# Side-chain replacements in a minibinder against a HicA family toxin

The starting design is a 78-residue minibinder that sets two helices, two strands and a loop against its target, a bacterial addiction module toxin of the HicA family.

Target sequence: MSILPMLNYSAIVRVLLKAGFFVVRQKGSHVFLRHFKDHNRFATVPRHTRDISRKDLASILRQSKIPVQEFLRLLGKK

Starting design: SEEEEREDRRYFKRILRKLIRAAERAIRRGERGKTYEVEDDEGTIIHIPMEDPRESRREARRFLRELEREEEEAEEAD

Predicted starting complex, target first:
């Protein structure tokens, strides 16, 4: 069972920035980020006003290699 | 919620403004390919690699305009 919350893109980008990612490029409906040190870690975040689906969030966590518990910890920091 | 989205956009805008200031310093110094560090309000270090500071500044300014547009549209909806 997934415990992933429903979030907008800006919350996800905030967490990624805190996790050491930076914005490489914004194009149309997507923001592309890479990790500043480990170039094999990246994330593609859909940019729209509706919440990001759980499936898309799961893909983002997989690409970025951020464990769910670490993601949730960073999400609680503002 | 709309309040959380506004706070996430404000956070992102603060980081983008710090990026622009770092890019301007890098341009003045003739630096390319360096990673800059900025600190957020919670003490988290955000790493900003800049292969080309002029490009980084341009993209950050574009992103700021888009976030400001989103903010303006949200305010007009109340």
């Amino acid at each position: 069972m997934s415990i992933l919350p429903m979030l907008n893109y800006s919350a996800i980008v905030r967490v990624l920035l805190k996790a050491g990612f930076f914005v490489v490029r914004q194009k149309g409906s997507h923001v592309f980020l890479r990790h500043f040190k480990d170039h094999n870690r990246f994330a593609t975040v859909p940019r729209h006003t509706r919440d990001i689906s759980r499936k898309d969030l799961a893909s983002i966590l997989r690409q970025s290699k951020i464990p769910v518990q670490e993601f949730l910890r960073l999400l609680g920091k503002k | 919620s709309e309040e959380e989205e506004r706070e996430d956009r404000r956070y992102f805008k603060r980081i983008l403004r710090k990026l622009i200031r770092a890019a301007e310093r890098a341009i003045r110094r003739g630096e390319r390919g360096k990673t800059y560090e900025v600190e957020d309000d919670e003490g988290t270090i955000i790493h900003i690699p800049m292969e080309d500071p002029r490009e980084s500044r341009r993209e950050a300014r574009r992103f700021l305009r888009e976030l400001e547009r989103e903010e303006e549209e949200a305010e007009e909806a109340d």

From binder helix 1, Asp8, Tyr11 and Phe12 meet the target's helical surface around Val13, Arg14, Leu17 and Lys18. The binder's Asp40 and Glu42 pair with target Lys18, while strand 2 reaches target Phe22 and Phe36. On helix 2, Phe63, Glu66 and Glu70 gather around target Arg47.

All structures and effects on binding are computed, not measured. Each round makes one replacement in the working design, the best so far, and is judged against it.

## Round 1. Leu19→Arg

The predicted change in binding for Leu19→Arg is a large increase. On helix 1, leucine has no steady partner, whereas arginine hydrogen-bonds to the backbone of target Val23, in a strand. This new anchor plausibly outweighs the contacts lost between binder Phe12 and target Leu17 and between binder Glu66 and target Gln26. Arg19 is carried forward.

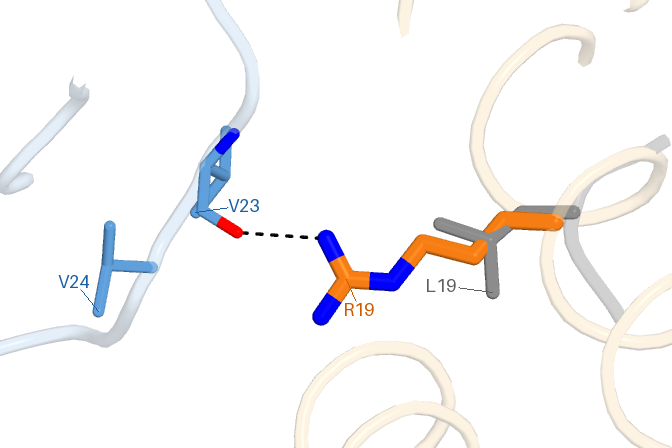
Leu19→Arg, with the old side chain gray, the new one orange, and target Val23 and Val24 blue. Only one of the repeated predictions is pictured each time, with dashes for its possible hydrogen bonds; the description keeps to bonds found in a majority of the models.

## Round 2. Tyr11→Thr

Modelled binding strength for Tyr11→Thr seems far lower than for the working design. The helix 1 tyrosine lies against target Arg14, Leu17 and Lys18; with threonine, the binder cannot be placed reliably. Threonine's branched side chain may suit the helix poorly, and Tyr11 stays.

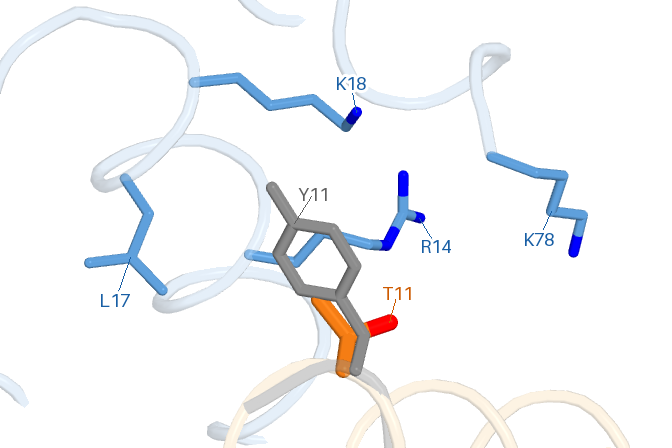
Tyr11→Thr, laid onto the earlier pose, with target Arg14, Leu17 and Lys18.

## Round 3. Asp8→Glu

The Asp8→Glu variant looks, in prediction, like a far worse binder than the working design. Glutamate keeps this helix 1 position's contacts with target Ser10 and Ala11 and its salt bridge to Arg14, and adds packing against that arginine. The contacts do not explain the loss, though the longer side chain may fit less comfortably. Asp8 is retained.

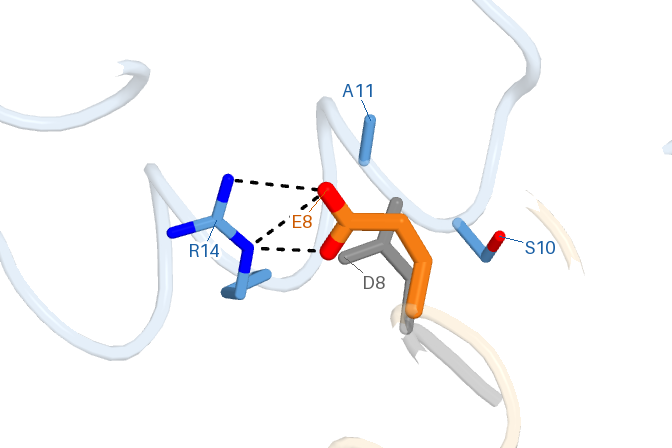
Asp8→Glu beside target Ser10, Ala11 and Arg14.

## Round 4. Glu5→Val

Glu5→Val is predicted to strongly disfavor complex formation. Early in helix 1, glutamate touches target Asn8 and lies near the like-charged Asp51. Valine keeps the Asn8 contact and removes the apparent repulsion, so the contacts leave the decline unexplained. The replacement is dropped.

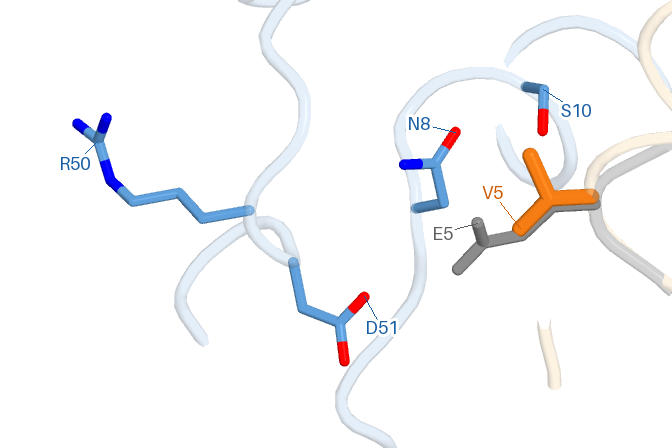
Glu5→Val with target Asn8, Ser10, Arg50 and Asp51.

## Round 5. His47→Leu

Introducing His47→Leu is expected to lower binding sharply. Histidine on strand 2 rests against Phe36 in a target loop, while the leucine variant finds no dependable binding arrangement. A flat, partly polar ring may suit this aromatic neighbor better than an aliphatic group does. His47 stays.

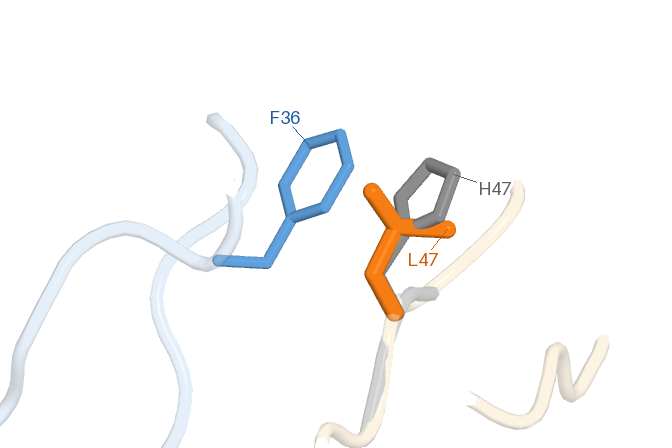
His47→Leu, superimposed on the earlier pose, with target Phe36.

## Round 6. Glu5→Leu

For Glu5→Leu, the computed change in binding is a large decrease. Leucine retains target Asn8 and reaches Tyr9, but contacts shift along helix 1: binder Asp8 gains hydrogen bonds, while Tyr11 loses target Lys18 and Phe12 loses target Val23. Together with valine, this suggests that hydrophobic residues suit position 5 poorly. Glu5 remains.

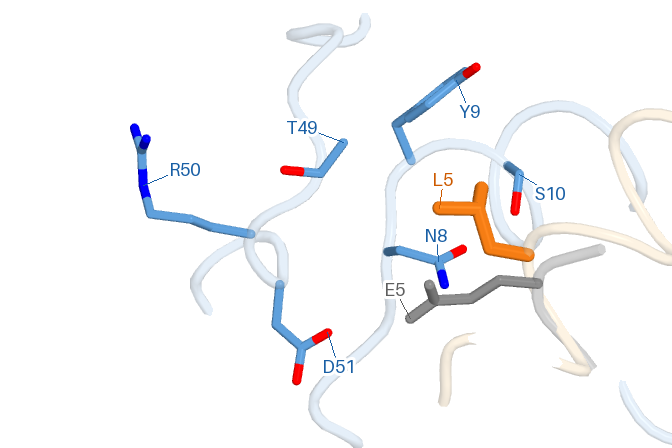
Glu5→Leu near target Asn8, Tyr9 and Asp51.

## Round 7. Tyr11→Trp

Predicted binding for Tyr11→Trp falls far below that of the working design. Tryptophan meets the same target residues as tyrosine: Arg14, Leu17 and Lys18. Nearby, binder Phe12 trades target Val23 for Leu17, which binder Ile15 loses and Ile46 gains. The larger ring may disturb its neighbors, and it is not kept.

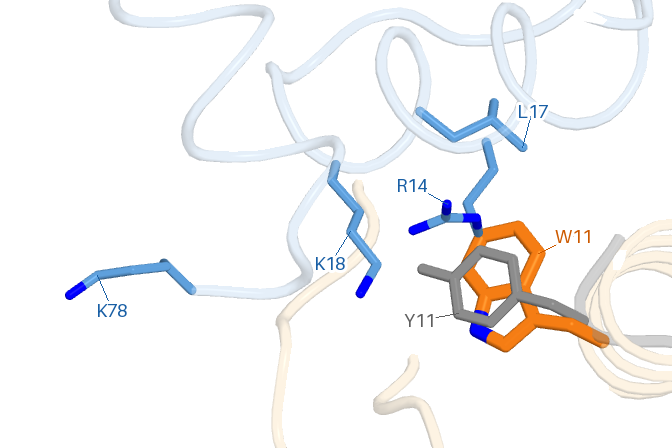
Tyr11→Trp with target Arg14, Leu17 and Lys18.

## Round 8. Tyr11→Phe

The Tyr11→Phe variant is modelled as a much poorer binder than the working design. Phenylalanine lacks only the hydroxyl and still covers target Arg14, Leu17 and Lys18. No lost contact accounts for the difference, and tyrosine is retained.

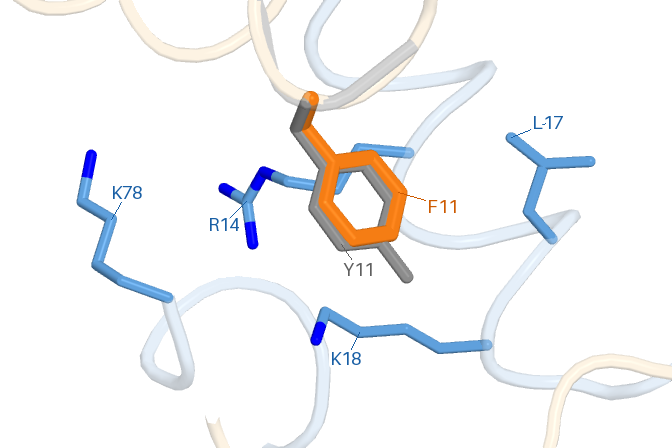
Tyr11→Phe beside target Arg14, Leu17 and Lys18.

## Round 9. Asp40→Trp

By prediction, Asp40→Trp heavily disfavors complex formation. Aspartate on strand 1 forms a salt bridge with target Lys18, and the tryptophan variant yields no trustworthy complex. The missing charge, the added bulk or both may be responsible. Asp40 stays.

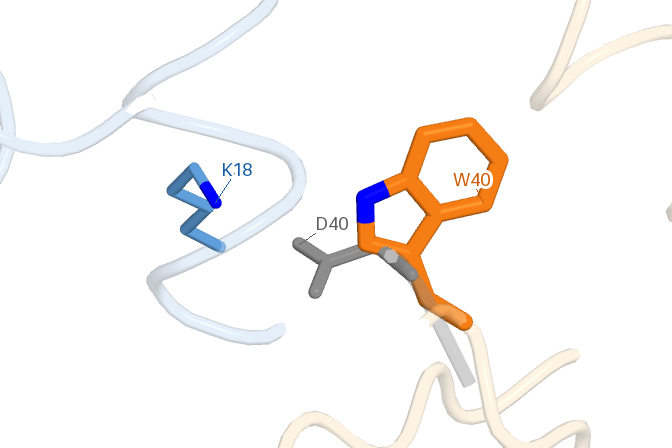
Asp40→Trp, overlaid on the earlier pose, with target Lys18.

## Round 10. Glu66→Val

Introducing Glu66→Val is predicted to raise binding to the target. On helix 2, a salt bridge to target Arg47 gives way to packing against the same residue. Arginine has a nonpolar stem, and binder Glu70 already offers it a countercharge, so a hydrophobic neighbor may serve better than another acid. Val66 joins the working design.

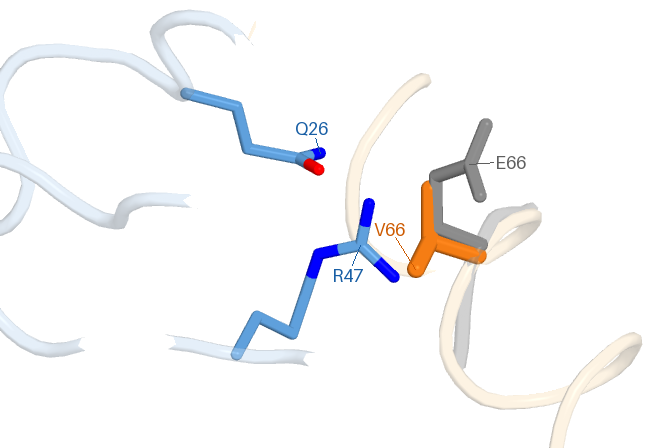
Glu66→Val with target Gln26 and Arg47.

## Round 11. Glu5→Arg

The predicted change in binding for Glu5→Arg is negligible. Arginine keeps target Asn8, hydrogen-bonds to the Thr49 backbone and forms a salt bridge with Asp51, without evident benefit. Given the earlier valine and leucine results, a long polar side chain may matter more here than the sign of its charge. Glu5 is kept.

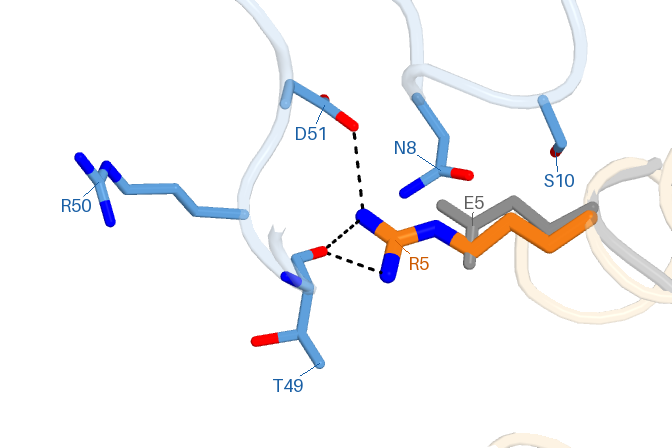
Glu5→Arg near target Asn8, Thr49 and Asp51.

## Round 12. Phe12→Val

Computed binding strength for Phe12→Val is higher than for the working design. Phenylalanine on helix 1 touches target Val13 and Val23, whereas valine touches only Val13. Elsewhere, binder Ile46 gains target Leu17, Glu59 gains target Arg25, and Phe63 exchanges target Arg47 for Tyr9. The smaller residue may let the rest of the binder settle more favorably. Val12 is carried forward.

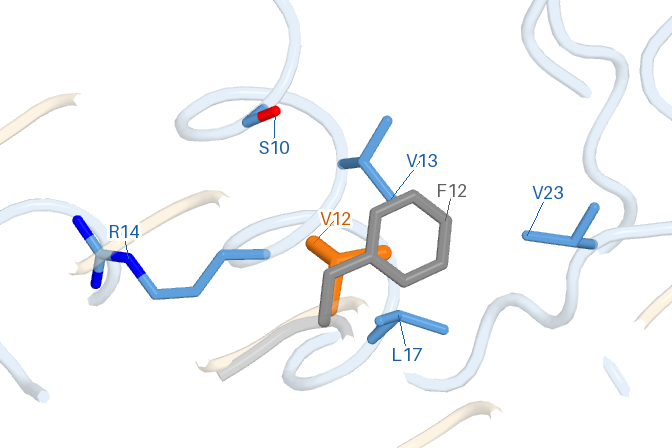
Phe12→Val among target Val13, Arg14, Leu17 and Val23.

## Round 13. Arg69→Asp

The Arg69→Asp variant looks, as modelled, neither better nor worse than the working design. Neither residue at this helix 2 position holds a lasting contact with the target, which probably explains why charge reversal is tolerated. Binder Glu5 gains a hydrogen bond to target Asn8, but Arg69 stays.

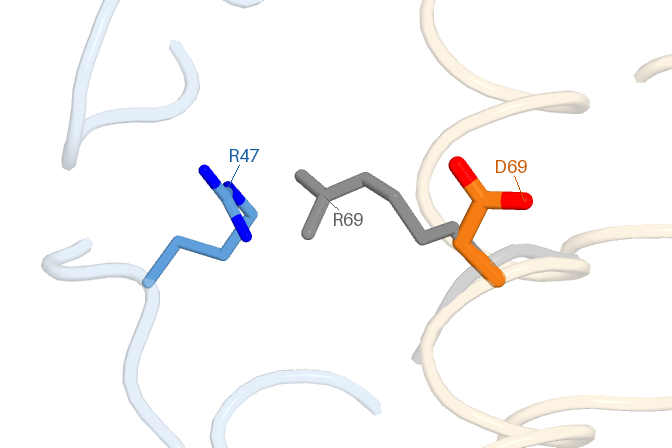
Arg69→Asp with target Arg47.

## Round 14. Glu42→Asp

Glu42→Asp is expected to leave complex formation essentially unaffected. The shorter loop residue keeps the salt bridge to target Lys18 but gives up contact with Lys77 and Lys78, including a backbone hydrogen bond. The charge pairing may therefore be the more important interaction. Glu42 remains.

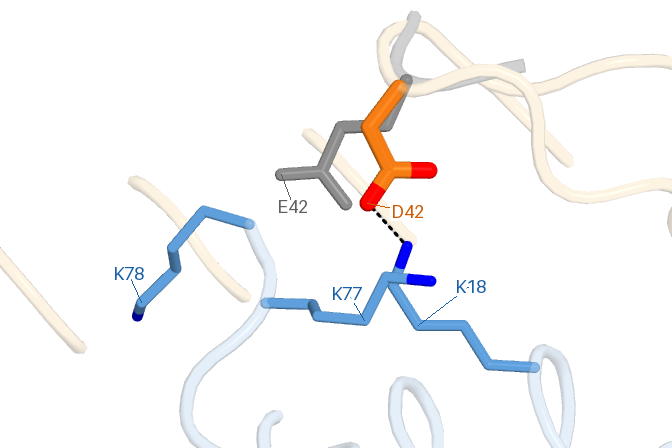
Glu42→Asp beside target Lys18, Lys77 and Lys78.

## Round 15. Thr44→Phe

Introducing Thr44→Phe leaves predicted binding about the same. Threonine on strand 2 lies against target Lys18, and phenylalanine extends the contact to Leu74 and Lys77. Covering more surface brings no clear advantage, so Thr44 is retained.

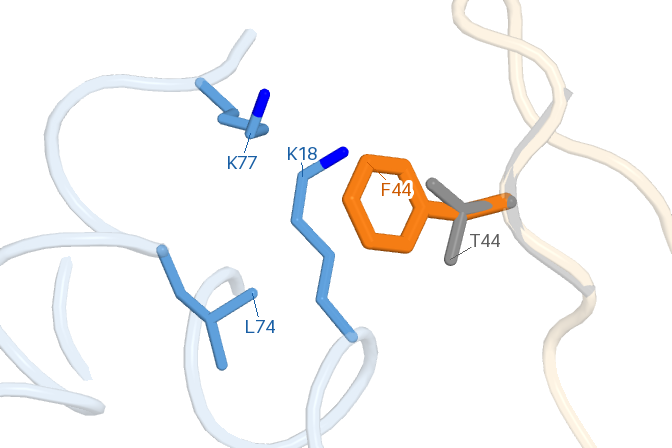
Thr44→Phe with target Lys18, Leu74 and Lys77.

## Round 16. Tyr11→Ala

For Tyr11→Ala, no appreciable change in binding is computed. Alanine keeps target Arg14 and loses Lys18, while binder Val12 also comes to touch Arg14. The ring is thus dispensable here, despite the earlier losses at position 11. Alanine's preference for helices may help, or Val12 and Val66 may have changed what the site needs. Tyr11 stays.

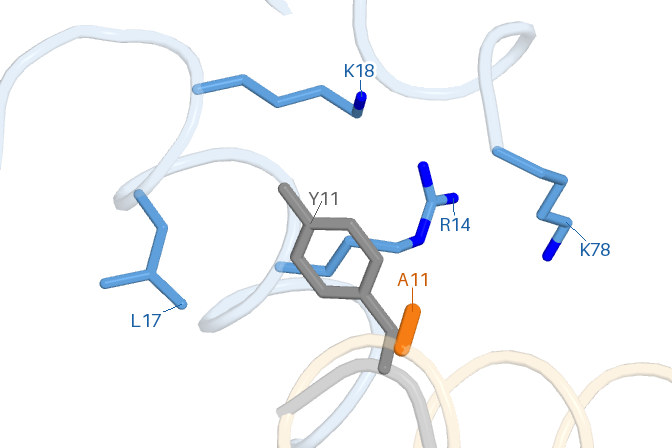
Tyr11→Ala near target Arg14, Leu17 and Lys18.

## Round 17. Phe63→Leu

Predicted binding strength for Phe63→Leu seems level with the working design. From helix 2, leucine preserves contact with target Val23, Gln26 and Val31 but loses Tyr9. Hydrophobic cover of these strand residues appears sufficient without an aromatic ring. Phe63 is kept.

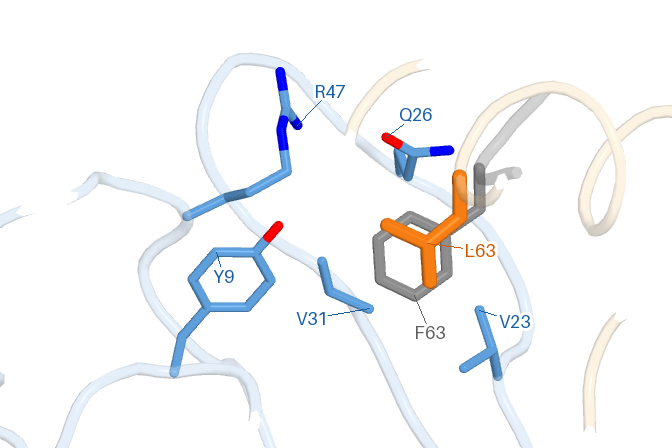
Phe63→Leu among target Tyr9, Val23, Gln26 and Val31.

## Round 18. Ile15→Met

The Ile15→Met variant is modelled as a binder on a par with the working design. Both side chains reach from helix 1 to target Leu17, suggesting that this nonpolar contact accepts either shape. Ile15 remains.

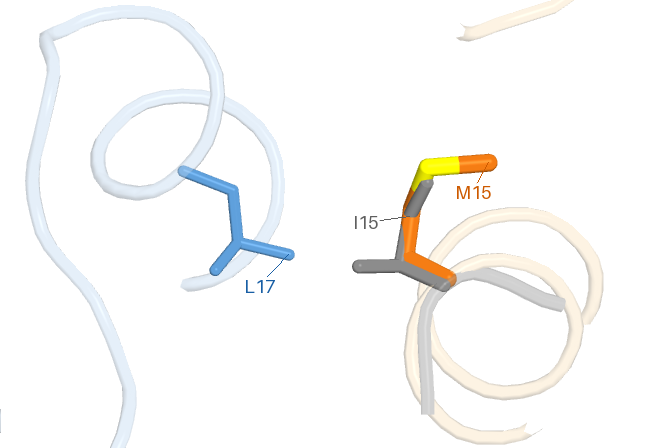
Ile15→Met beside target Leu17.

## Round 19. Glu59→Met

Glu59→Met is predicted to have little effect on complex formation. Methionine on helix 2 keeps target Arg25 and adds Val23. Binder Tyr11 gains target Leu17, while Glu42 loses target Lys77 and Thr44 loses target Lys18, so gains and losses may cancel. Glu59 stays.

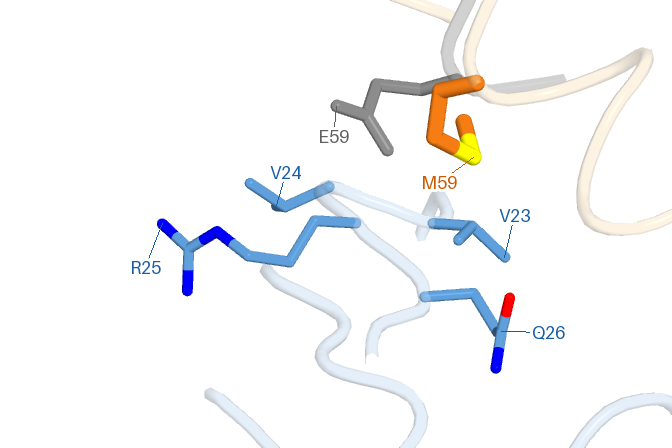
Glu59→Met with target Val23, Val24, Arg25 and Gln26.

## The final design

The best design carries Leu19→Arg + Glu66→Val + Phe12→Val. It is predicted to bind far better than the start, with a confidently modelled interface.

Final sequence: SEEEEREDRRYVKRILRKRIRAAERAIRRGERGKTYEVEDDEGTIIHIPMEDPRESRREARRFLRVLEREEEEAEEAD

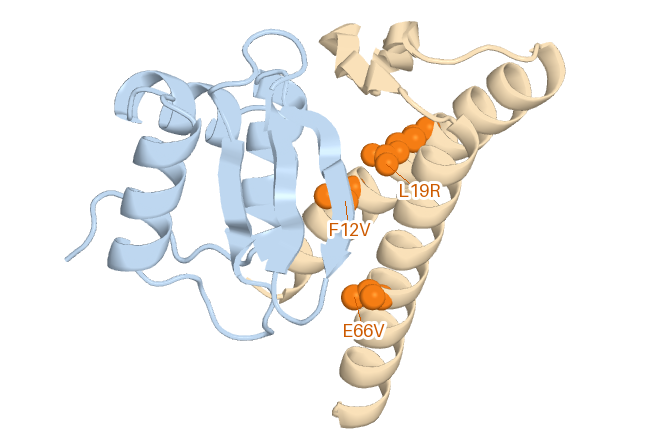
The final complex, with the target pale blue, the binder pale orange and the side chains that differ from the start as orange spheres.

## What the target wants from a binder

Along binder helix 1, the predictions favor a long, charged residue at position 5, aspartate at 8 to pair with target Arg14, a small hydrophobe at 12 against target Val13, a nonpolar residue at 15 against target Leu17, and arginine at 19 to reach the backbone of target Val23. Tyrosine is the safest choice at 11, although alanine is tolerated in the final background.

In the strands and loop, they favor acids at 40 and 42 around target Lys18, and histidine at 47 against target Phe36. On helix 2, phenylalanine or leucine at 63 covers the target's strands, and valine at 66 meets target Arg47 alongside the untested salt bridge from binder Glu70.

The predictions argue against valine or leucine at 5, glutamate at 8, threonine, phenylalanine or tryptophan at 11, tryptophan at 40 and leucine at 47. Extra contacts alone are a poor guide, since those added by Arg5, Phe44 and Met59 leave predicted binding about the same.